# A nanobody against a BrnT toxin, substitution by substitution

The starting design is a 124-residue nanobody, modelled against a BrnT family toxin from Sphingomonadaceae.

Target sequence: MRGFEIEYDEAKRLKILEERGIDLADAGLVFEGKYSELLDDRQYYGEDRFRVWGYLHGRRVSLVWTPHGNRRRIITMRHAHGNEHKARLQTLD

Starting binder: EVQLVESGGGVVQPGGSLRLSCAASGFTLSDYVAYWYRQAAGIERELIAAIITAGSTYYVDSVKGRFTISRDNSENTMYLQMNSLRAEDTGLYYCARPDYPPQGYYSGRLRRSWGQGTLVTVSS

Modelled complex:
């Protein structure tokens, strides 16, 4: 059980679902499993962004999210190489 | 061998119903997002519905409320129940899954595995 809610842009959700077979609405499942997170705060006047490496339905994924109050706004999600996961999660694939 | 085989198409009057089937082999259907597309003459295939691995569903506005996608995991088969059919629903209906890469770079549209299509004709 997580202490935040997921949000995303609906047009982006459809695009990624159709192009990549990934539903941004499922991002909560990534946070419920094993994952690694990197804070990127080099945005000078922007927002904090976090890149996450984890799993969705048994497949390696990477997502980017940003805080919006108590919500996590999912910017994007993509499939990830095993090498990324090995480096970030210290796991062998 | 990955295969998808559509069936259930036919000729139906406006307002009628049809149920399409997509039998999958060579892979476990519930491990994938699965799609229904349709193609009218002279037009590119368009996504109309999807069922996500966890079982939630997506529909484009033109079919929402009339079409229902479902999956029977024990039969490795996906369905499209089409109600209140209209002339504009006429076309070749395809099921598809994305070809998820086991490794490699992911920068664009995934390739699809497609079925052969089943023809739906809605005519007065």
């Amino acid at each position: 059980m997580r202490g935040f809610e997921i949000e995303y842009d609906e047009a982006k959700r459809l695009k990624i679902l159709e192009e990549r077979g990934i539903d941004l609405a499922d991002a909560g499942l990534v946070f419920e499993g094993k994952y690694s997170e990197l804070l990127d705060d080099r945005q000078y006047y922007g927002e904090d962004r976090f890149r996450v490496w984890g799993y969705l339905h048994g497949r390696r994924v990477s997502l980017v999210w940003t805080p919006h109050g108590n919500r996590r706004r999912i910017i994007t999600m993509r499939h990830a190489h095993g090498n990324e996961h090995k480096a970030r999660l210290q796991t062998l694939d | 061998e990955v295969q998808l085989v559509e069936s259930g198409g036919g000729v139906v009057q406006p307002g009628g119903s049809l149920r399409l089937s997509c039998a999958a082999s060579g892979f476990t259907l519930s491990d994938y997002v699965a799609y229904w597309y349709r193609q009218a003459a002279g037009i590119e295939r368009e996504l109309i519905a999807a069922i996500i691995t966890a079982g939630s569903t997506y529909y484009v506005d033109s079919v929402k409320g009339r079409f229902t996608i479902s999956r029977d995991n024990s039969e490795n088969t996906m369905y499209l129940q089409m109600n209140s059919l209209r002339a504009e629903d006429t076309g070749l209906y395809y099921c598809a899954r994305p070809d998820y890469p086991p490794q490699g770079y992911y920068s664009g549209r995934l390739r699809r595995s497609w079925g052969q299509g089943t023809l739906v004709t809605v005519s007065s």

Numbering runs sequentially along each chain, with no antibody scheme. The binder sits over a target helix carrying L14, L17, E18, E19 and R20, and over the loop that follows at G21. Its CDR1 and CDR2 loops gather around target L17, while its framework and CDR3 meet at target E18. CDR3 also stretches across G21 toward the target's strand residues R59 and H79.

All structures and binding changes here are computed, and none has been checked by experiment. Each trial makes one or more substitutions in the reference, meaning the best design so far, and is compared with it.

## Around target G21

Trial 1 makes P98Q in CDR3, and the binder's predicted hold on the target is far weaker. The proline rests against target G21, where the lack of a side chain lets a compact ring come close. Glutamine is longer, polar and less constraining to the backbone, any of which could hurt. The variant has no reliable pose to show which matters.

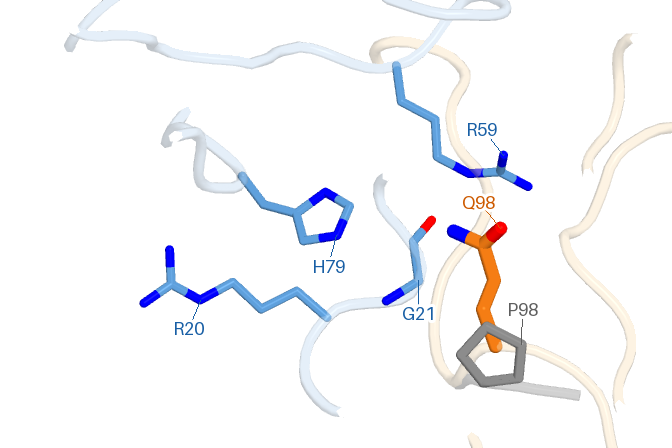
P98Q overlaid on the reference pose, with the old side chain in gray, the new one in orange and target R20, G21, R59 and H79 in blue. Throughout, dashed lines are the polar contacts of just the one model drawn; a bond that most other predictions lack is treated as absent in the text.

Trial 2 pairs Y32W with V33I in CDR1, which relative to the reference is predicted to strongly disfavor complex formation. Binder Y32 only grazes target R59, whereas V33 fits against target L17 and G21. Both substitutions add bulk, so crowding is plausible, but the variant cannot be placed with confidence and neither change is tested alone.

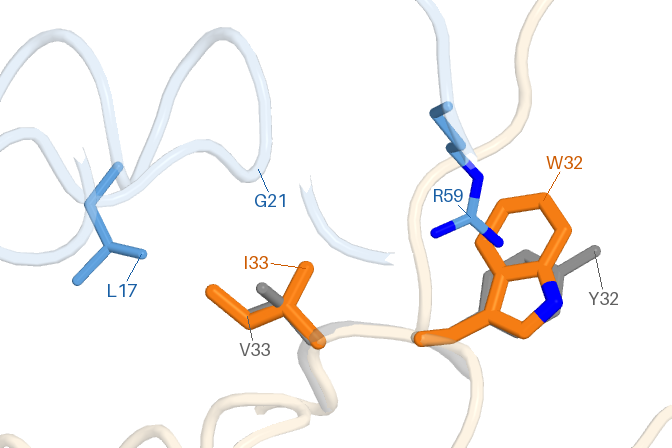
Y32W and V33I on the reference pose, beside target L17, G21 and R59.

## CDR3 at target H79 and E18

Trial 3 is Y105G, and with it recognition of the target is expected to improve. The tyrosine hardly reaches target H81, while the glycine forms a backbone-to-backbone hydrogen bond with target H79. Elsewhere, binder Y35 gains packing against target E18 and a hydrogen bond to its backbone. Shedding a large, little-used ring may let CDR3 settle closer. Y105G is carried forward into the reference.

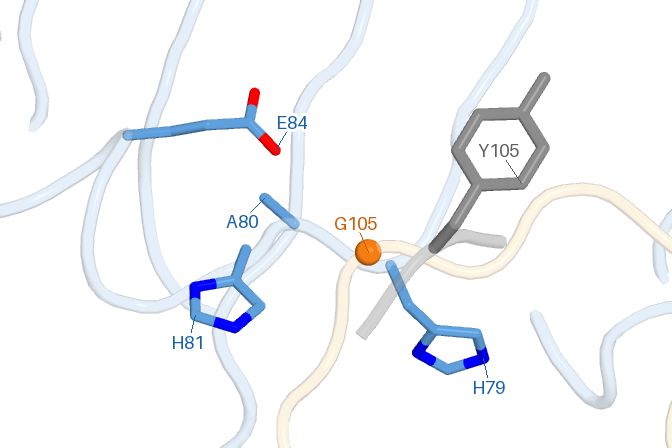
Y105G with target H79, A80, H81 and E84.

Trial 4 combines Y32H and R109L, and next to the reference this variant is predicted to bind far worse. Binder Y32 has only its light touch on target R59, but R109 forms a salt bridge with target E18 and lies against E19. Leucine cannot pair with either acid. Still, no dependable pose emerges, and the loss cannot be assigned to one substitution.

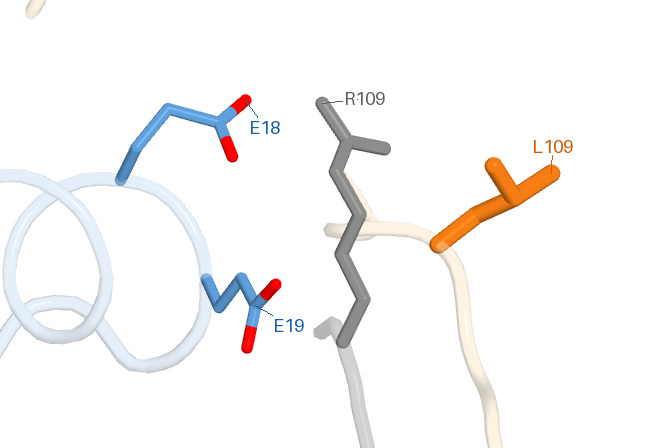
R109L on the reference pose, near target E18 and E19.

## CDR2 along the helix

Trial 5 brings I52S and Y58F, and the binder's modelled hold is stronger. Binder I52 leans on target L17 and D23, whereas the smaller serine hydrogen-bonds to target D26. F58 keeps the tyrosine's contacts with target L14 and L17 and adds R13.

Other binder residues adjust too: Y35 and A50 now pack against target L17, and S56 also hydrogen-bonds to D26. In exchange, Y35 loses its bond to the backbone of target E18, and R112 its salt bridge to that residue. Small hydroxyl groups seem to suit the aspartate while leaving room to close around the leucine, though the credit belongs to the pair. Both substitutions join Y105G in the reference.

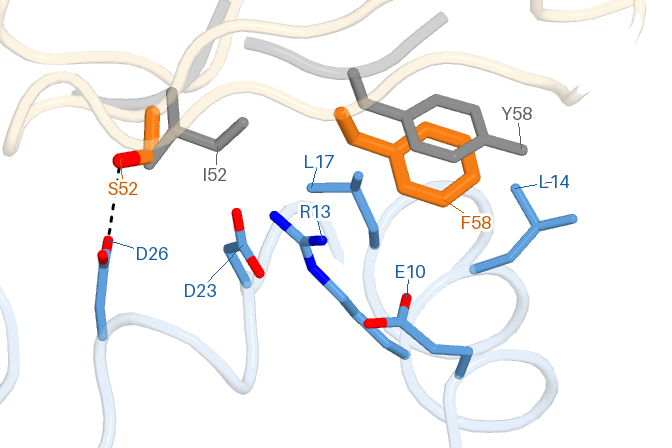
I52S and Y58F with target E10, R13, L14, L17, D23 and D26.

Trial 6, F58W with L110K, is computed to make complex formation much less favorable. Binder F58 lies along target R13, L14 and L17, and L110 rests on target R20 while its backbone bonds to that of E19. Tryptophan may be too broad for its site, and lysine would put a positive charge beside an arginine. Without a trustworthy pose, both remain guesses.

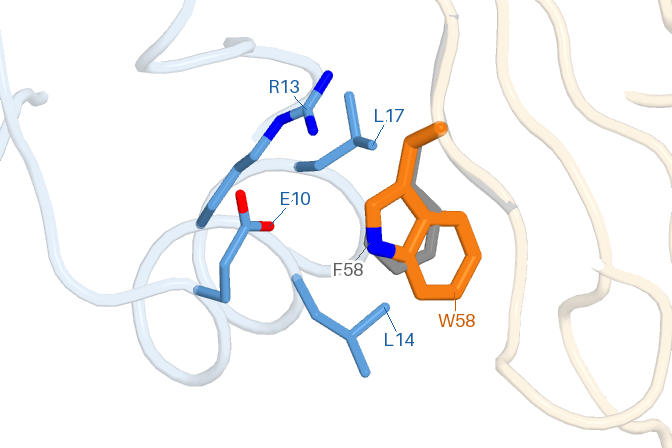
F58W on the reference pose, alongside target E10, R13, L14 and L17.

## CDR3 between target R20 and H79

Trial 7 makes L110S alone, and recognition is expected to deteriorate sharply. The variant finds no convincing position on the target. Serine could in principle keep the backbone bond to target E19, so the likelier loss is leucine's nonpolar packing against R20.

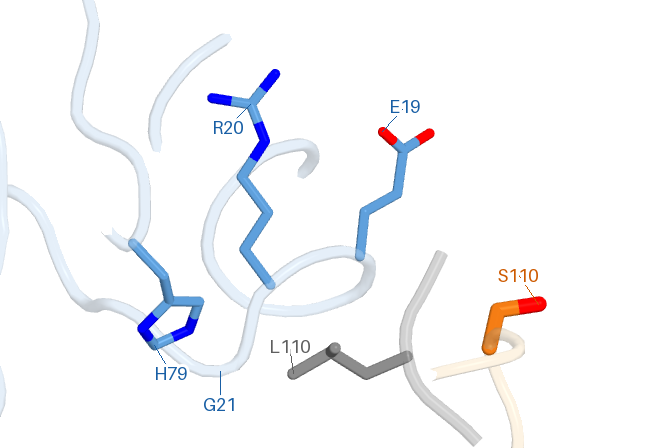
L110S on the reference pose, with target E19, R20, G21 and H79.

Trial 8 tests G105L, which is predicted to bind far worse than the reference. In the current reference, the glycine only brushes target H79, A80 and H81. Leucine makes no lasting contact, the pose shifts, and binder Y35 and R109 stop packing against target E18. Since glycine also outranks tyrosine here, its value probably lies in small size or backbone freedom.

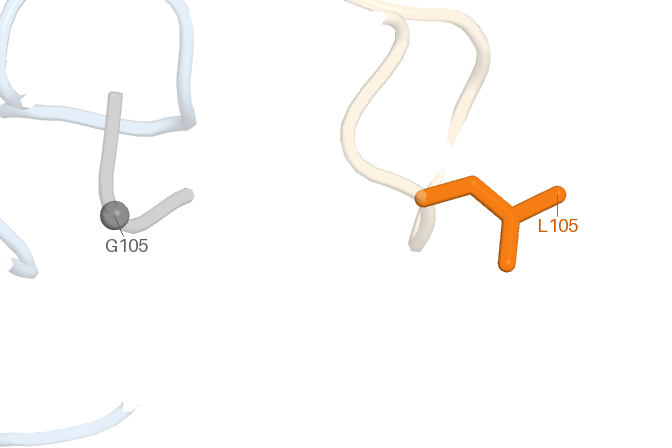
G105L, with the reference binder overlaid on the variant's pose.

Trial 9 is Y100W, and the computed hold on the target is much weaker. The tyrosine sits against target G21, R59 and H79 and hydrogen-bonds to the G21 backbone. Tryptophan keeps R59 and H79 but lets go of G21. Binder D31 also loses its backbone bond to target R59, and Y35 its packing on target E18. A new bond from binder T53 to target H57 does not compensate. The larger ring apparently cannot reproduce tyrosine's fit.

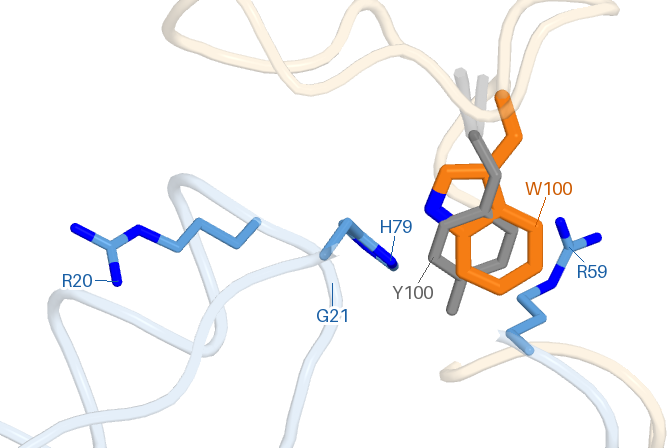
Y100W among target R20, G21, R59 and H79.

Trial 10 introduces L110G, which in the model strongly disfavors complex formation. No side chain remains to cover target R20, and the pose is uncertain. Together with L110S, this suggests that a backbone able to bond to target E19 is not enough without the leucine's bulk.

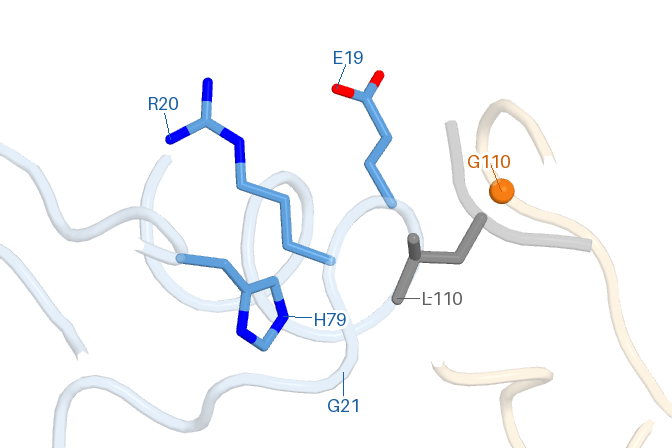
L110G on the reference pose, near target E19, R20, G21 and H79.

## The charged residues E18, E19 and R59 of the target

Trial 11 joins Y32E to R109N, and predicted recognition deteriorates. Binder E32 turns a glancing contact with target R59 into a salt bridge. N109 stays against target E19 but gives up arginine's packing and salt bridge at E18, and binder Y35 also stops packing there. Poorer coverage of E18 may outweigh the new charge pair, although the two substitutions are not separated.

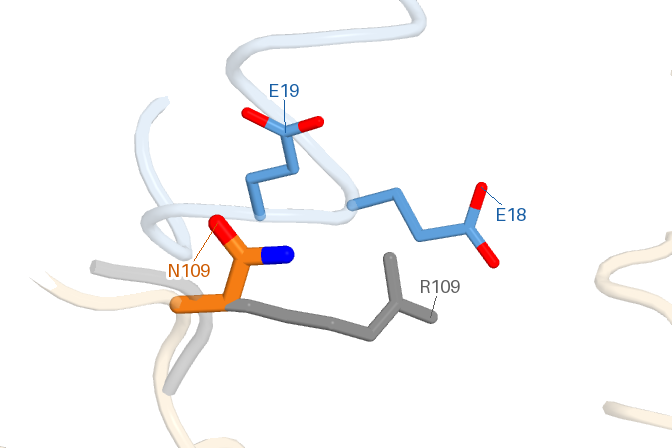
R109N beside target E18 and E19.

Trial 12 makes R109F, and next to the reference the variant is predicted to bind about equally well. Phenylalanine loses the salt bridge but still covers target E18 and E19. Binder G105 gains a backbone bond with target A80, while Y35 loses its packing on E18. The salt bridge thus appears dispensable when a large side chain lies across both glutamates, though the new bond may offset some cost. The reference keeps R109.

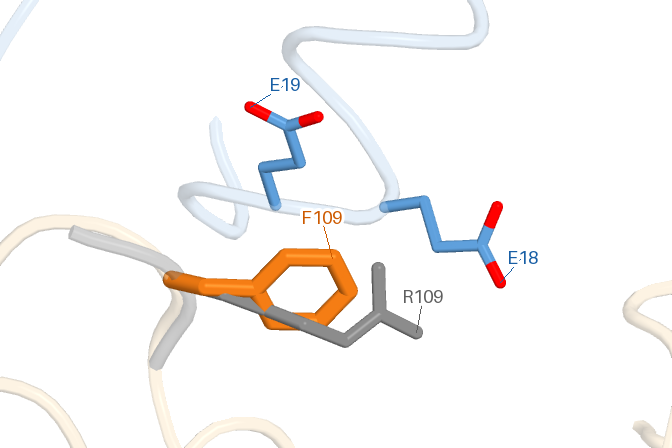
R109F beside target E18 and E19.

Trial 13 combines Y100R and R109G, and the binder's predicted hold is far weaker. The pair removes both the ring at target G21 and the side chain covering E18 and E19, and it may set an arginine against target R59. The modelled complex is too uncertain to distinguish these effects.

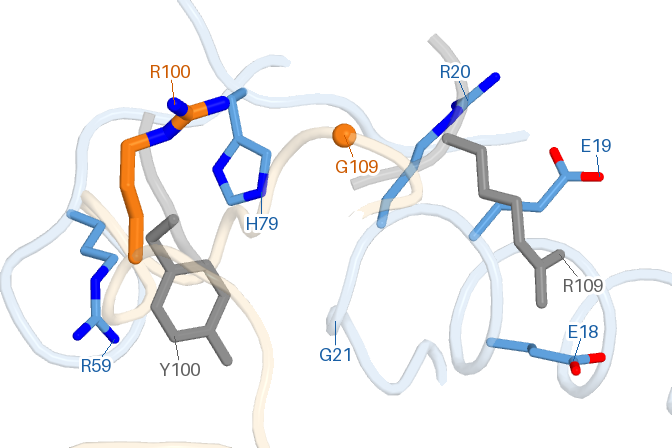
Y100R and R109G on the reference pose, with target E18, E19, R20, G21, R59 and H79.

## Target R13 and D26

Trial 14, T57I with P102S, is predicted to strongly disfavor the complex relative to the reference. Binder T57 bonds to target R13 through its backbone, which isoleucine could also do, and P102 has no persistent target contact in the reference. The variant yields no reliable pose, and the contacts do not explain the result.

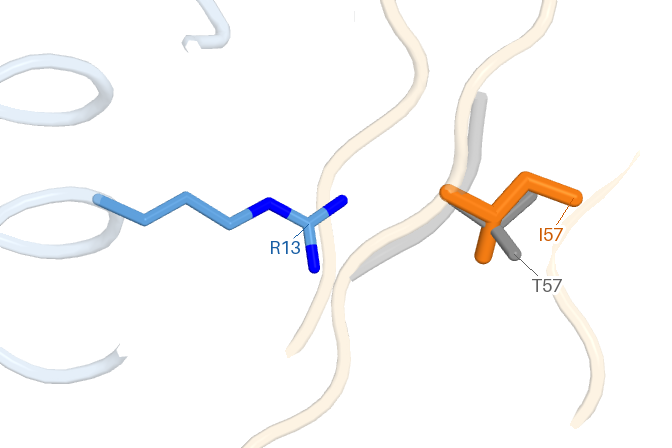
T57I on the reference pose, next to target R13.

Trial 15 makes V33Y and S56K, with which recognition is expected to fall steeply. Tyrosine may overfill valine's space against target L17 and G21. Lysine complements the charge of target D26, but is probably too long to replace serine's close hydrogen bond to it. No credible pose is available to test either idea.

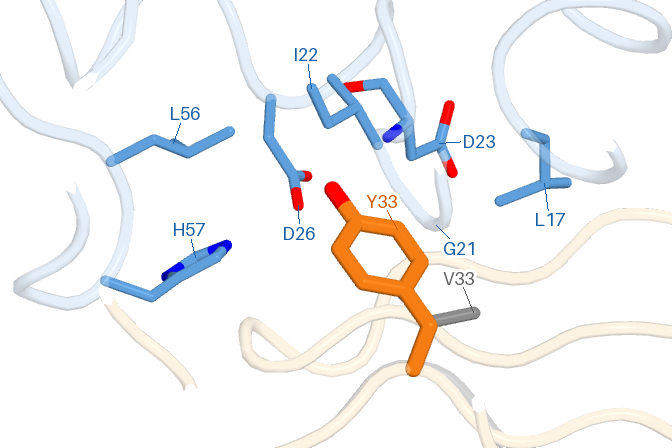
V33Y on the reference pose, with target residues including L17, G21, D23, D26 and H57.

## Around target R59 and H57

Trial 16 is Y100F, which is computed to bind worse than the reference. Without its hydroxyl, the ring still meets target R59 and H79 but loses both the hydrogen bond and the packing at G21. Binder P101 also comes away from target H79. The penalty is milder than for tryptophan, suggesting that both ring size and the hydroxyl matter.

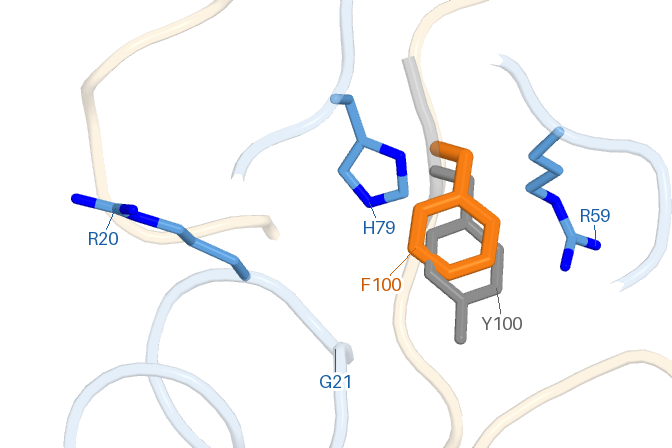
Y100F among target R20, G21, R59 and H79.

Trial 17 pairs T53L with A54Q, and the modelled hold on the target is weaker. Leucine touches target H57 as threonine does, and glutamine packs against target D26, L29 and H57, which alanine scarcely reaches. However, binder S52 and S56 lose their hydrogen bonds to target D26, and T57 loses its bond to target R13. The added bulk seems to gain packing at the expense of CDR2's polar contacts.

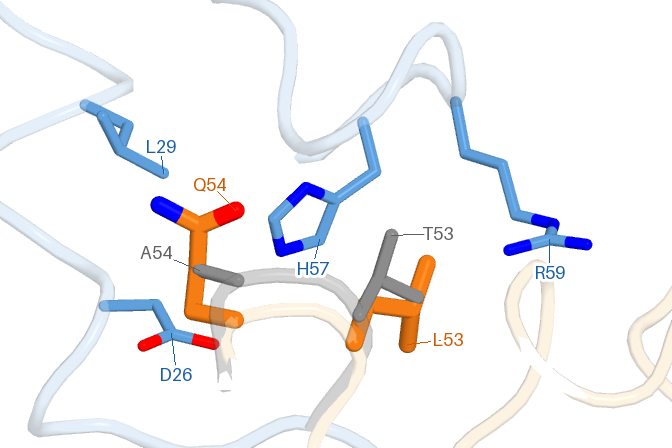
T53L and A54Q with target D26, L29, H57 and R59.

## The whole interface

The best design of the series carries I52S, Y58F and Y105G. It is predicted to bind far better than the start, and its interface is modelled with confidence.

Final binder: EVQLVESGGGVVQPGGSLRLSCAASGFTLSDYVAYWYRQAAGIERELIAAISTAGSTFYVDSVKGRFTISRDNSENTMYLQMNSLRAEDTGLYYCARPDYPPQGGYSGRLRRSWGQGTLVTVSS

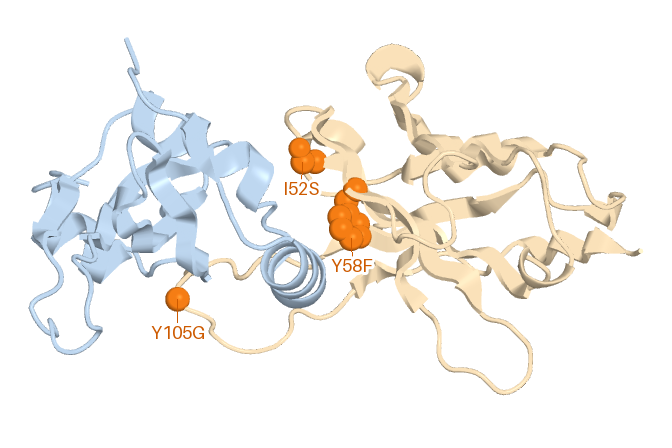
The final complex, with the target in pale blue, the binder in pale orange and the I52S, Y58F and Y105G sites as orange spheres.

The predictions favor a binder that wraps the target's helix and the loop after it. Binder V33, Y35, A50 and F58 provide nonpolar surface around target L17, while Y37, L47, R109 and R112 engage target E18. At target G21, the preference is for a compact proline at binder position 98 and a tyrosine, hydroxyl included, at 100.

Elsewhere in CDR3, the predictions favor glycine at 105, leucine at 110 against target R20, and a side chain at 109 that covers both target glutamates, whether arginine or phenylalanine. In CDR2, they favor small hydrogen-bond donors at 52 and 56, facing target D26.

The clearest changes to avoid are shrinking binder position 110, enlarging 105, and replacing P98 or Y100. Paired substitutions also argue, less directly, against extra bulk at 33, 53, 54, 56 and 58.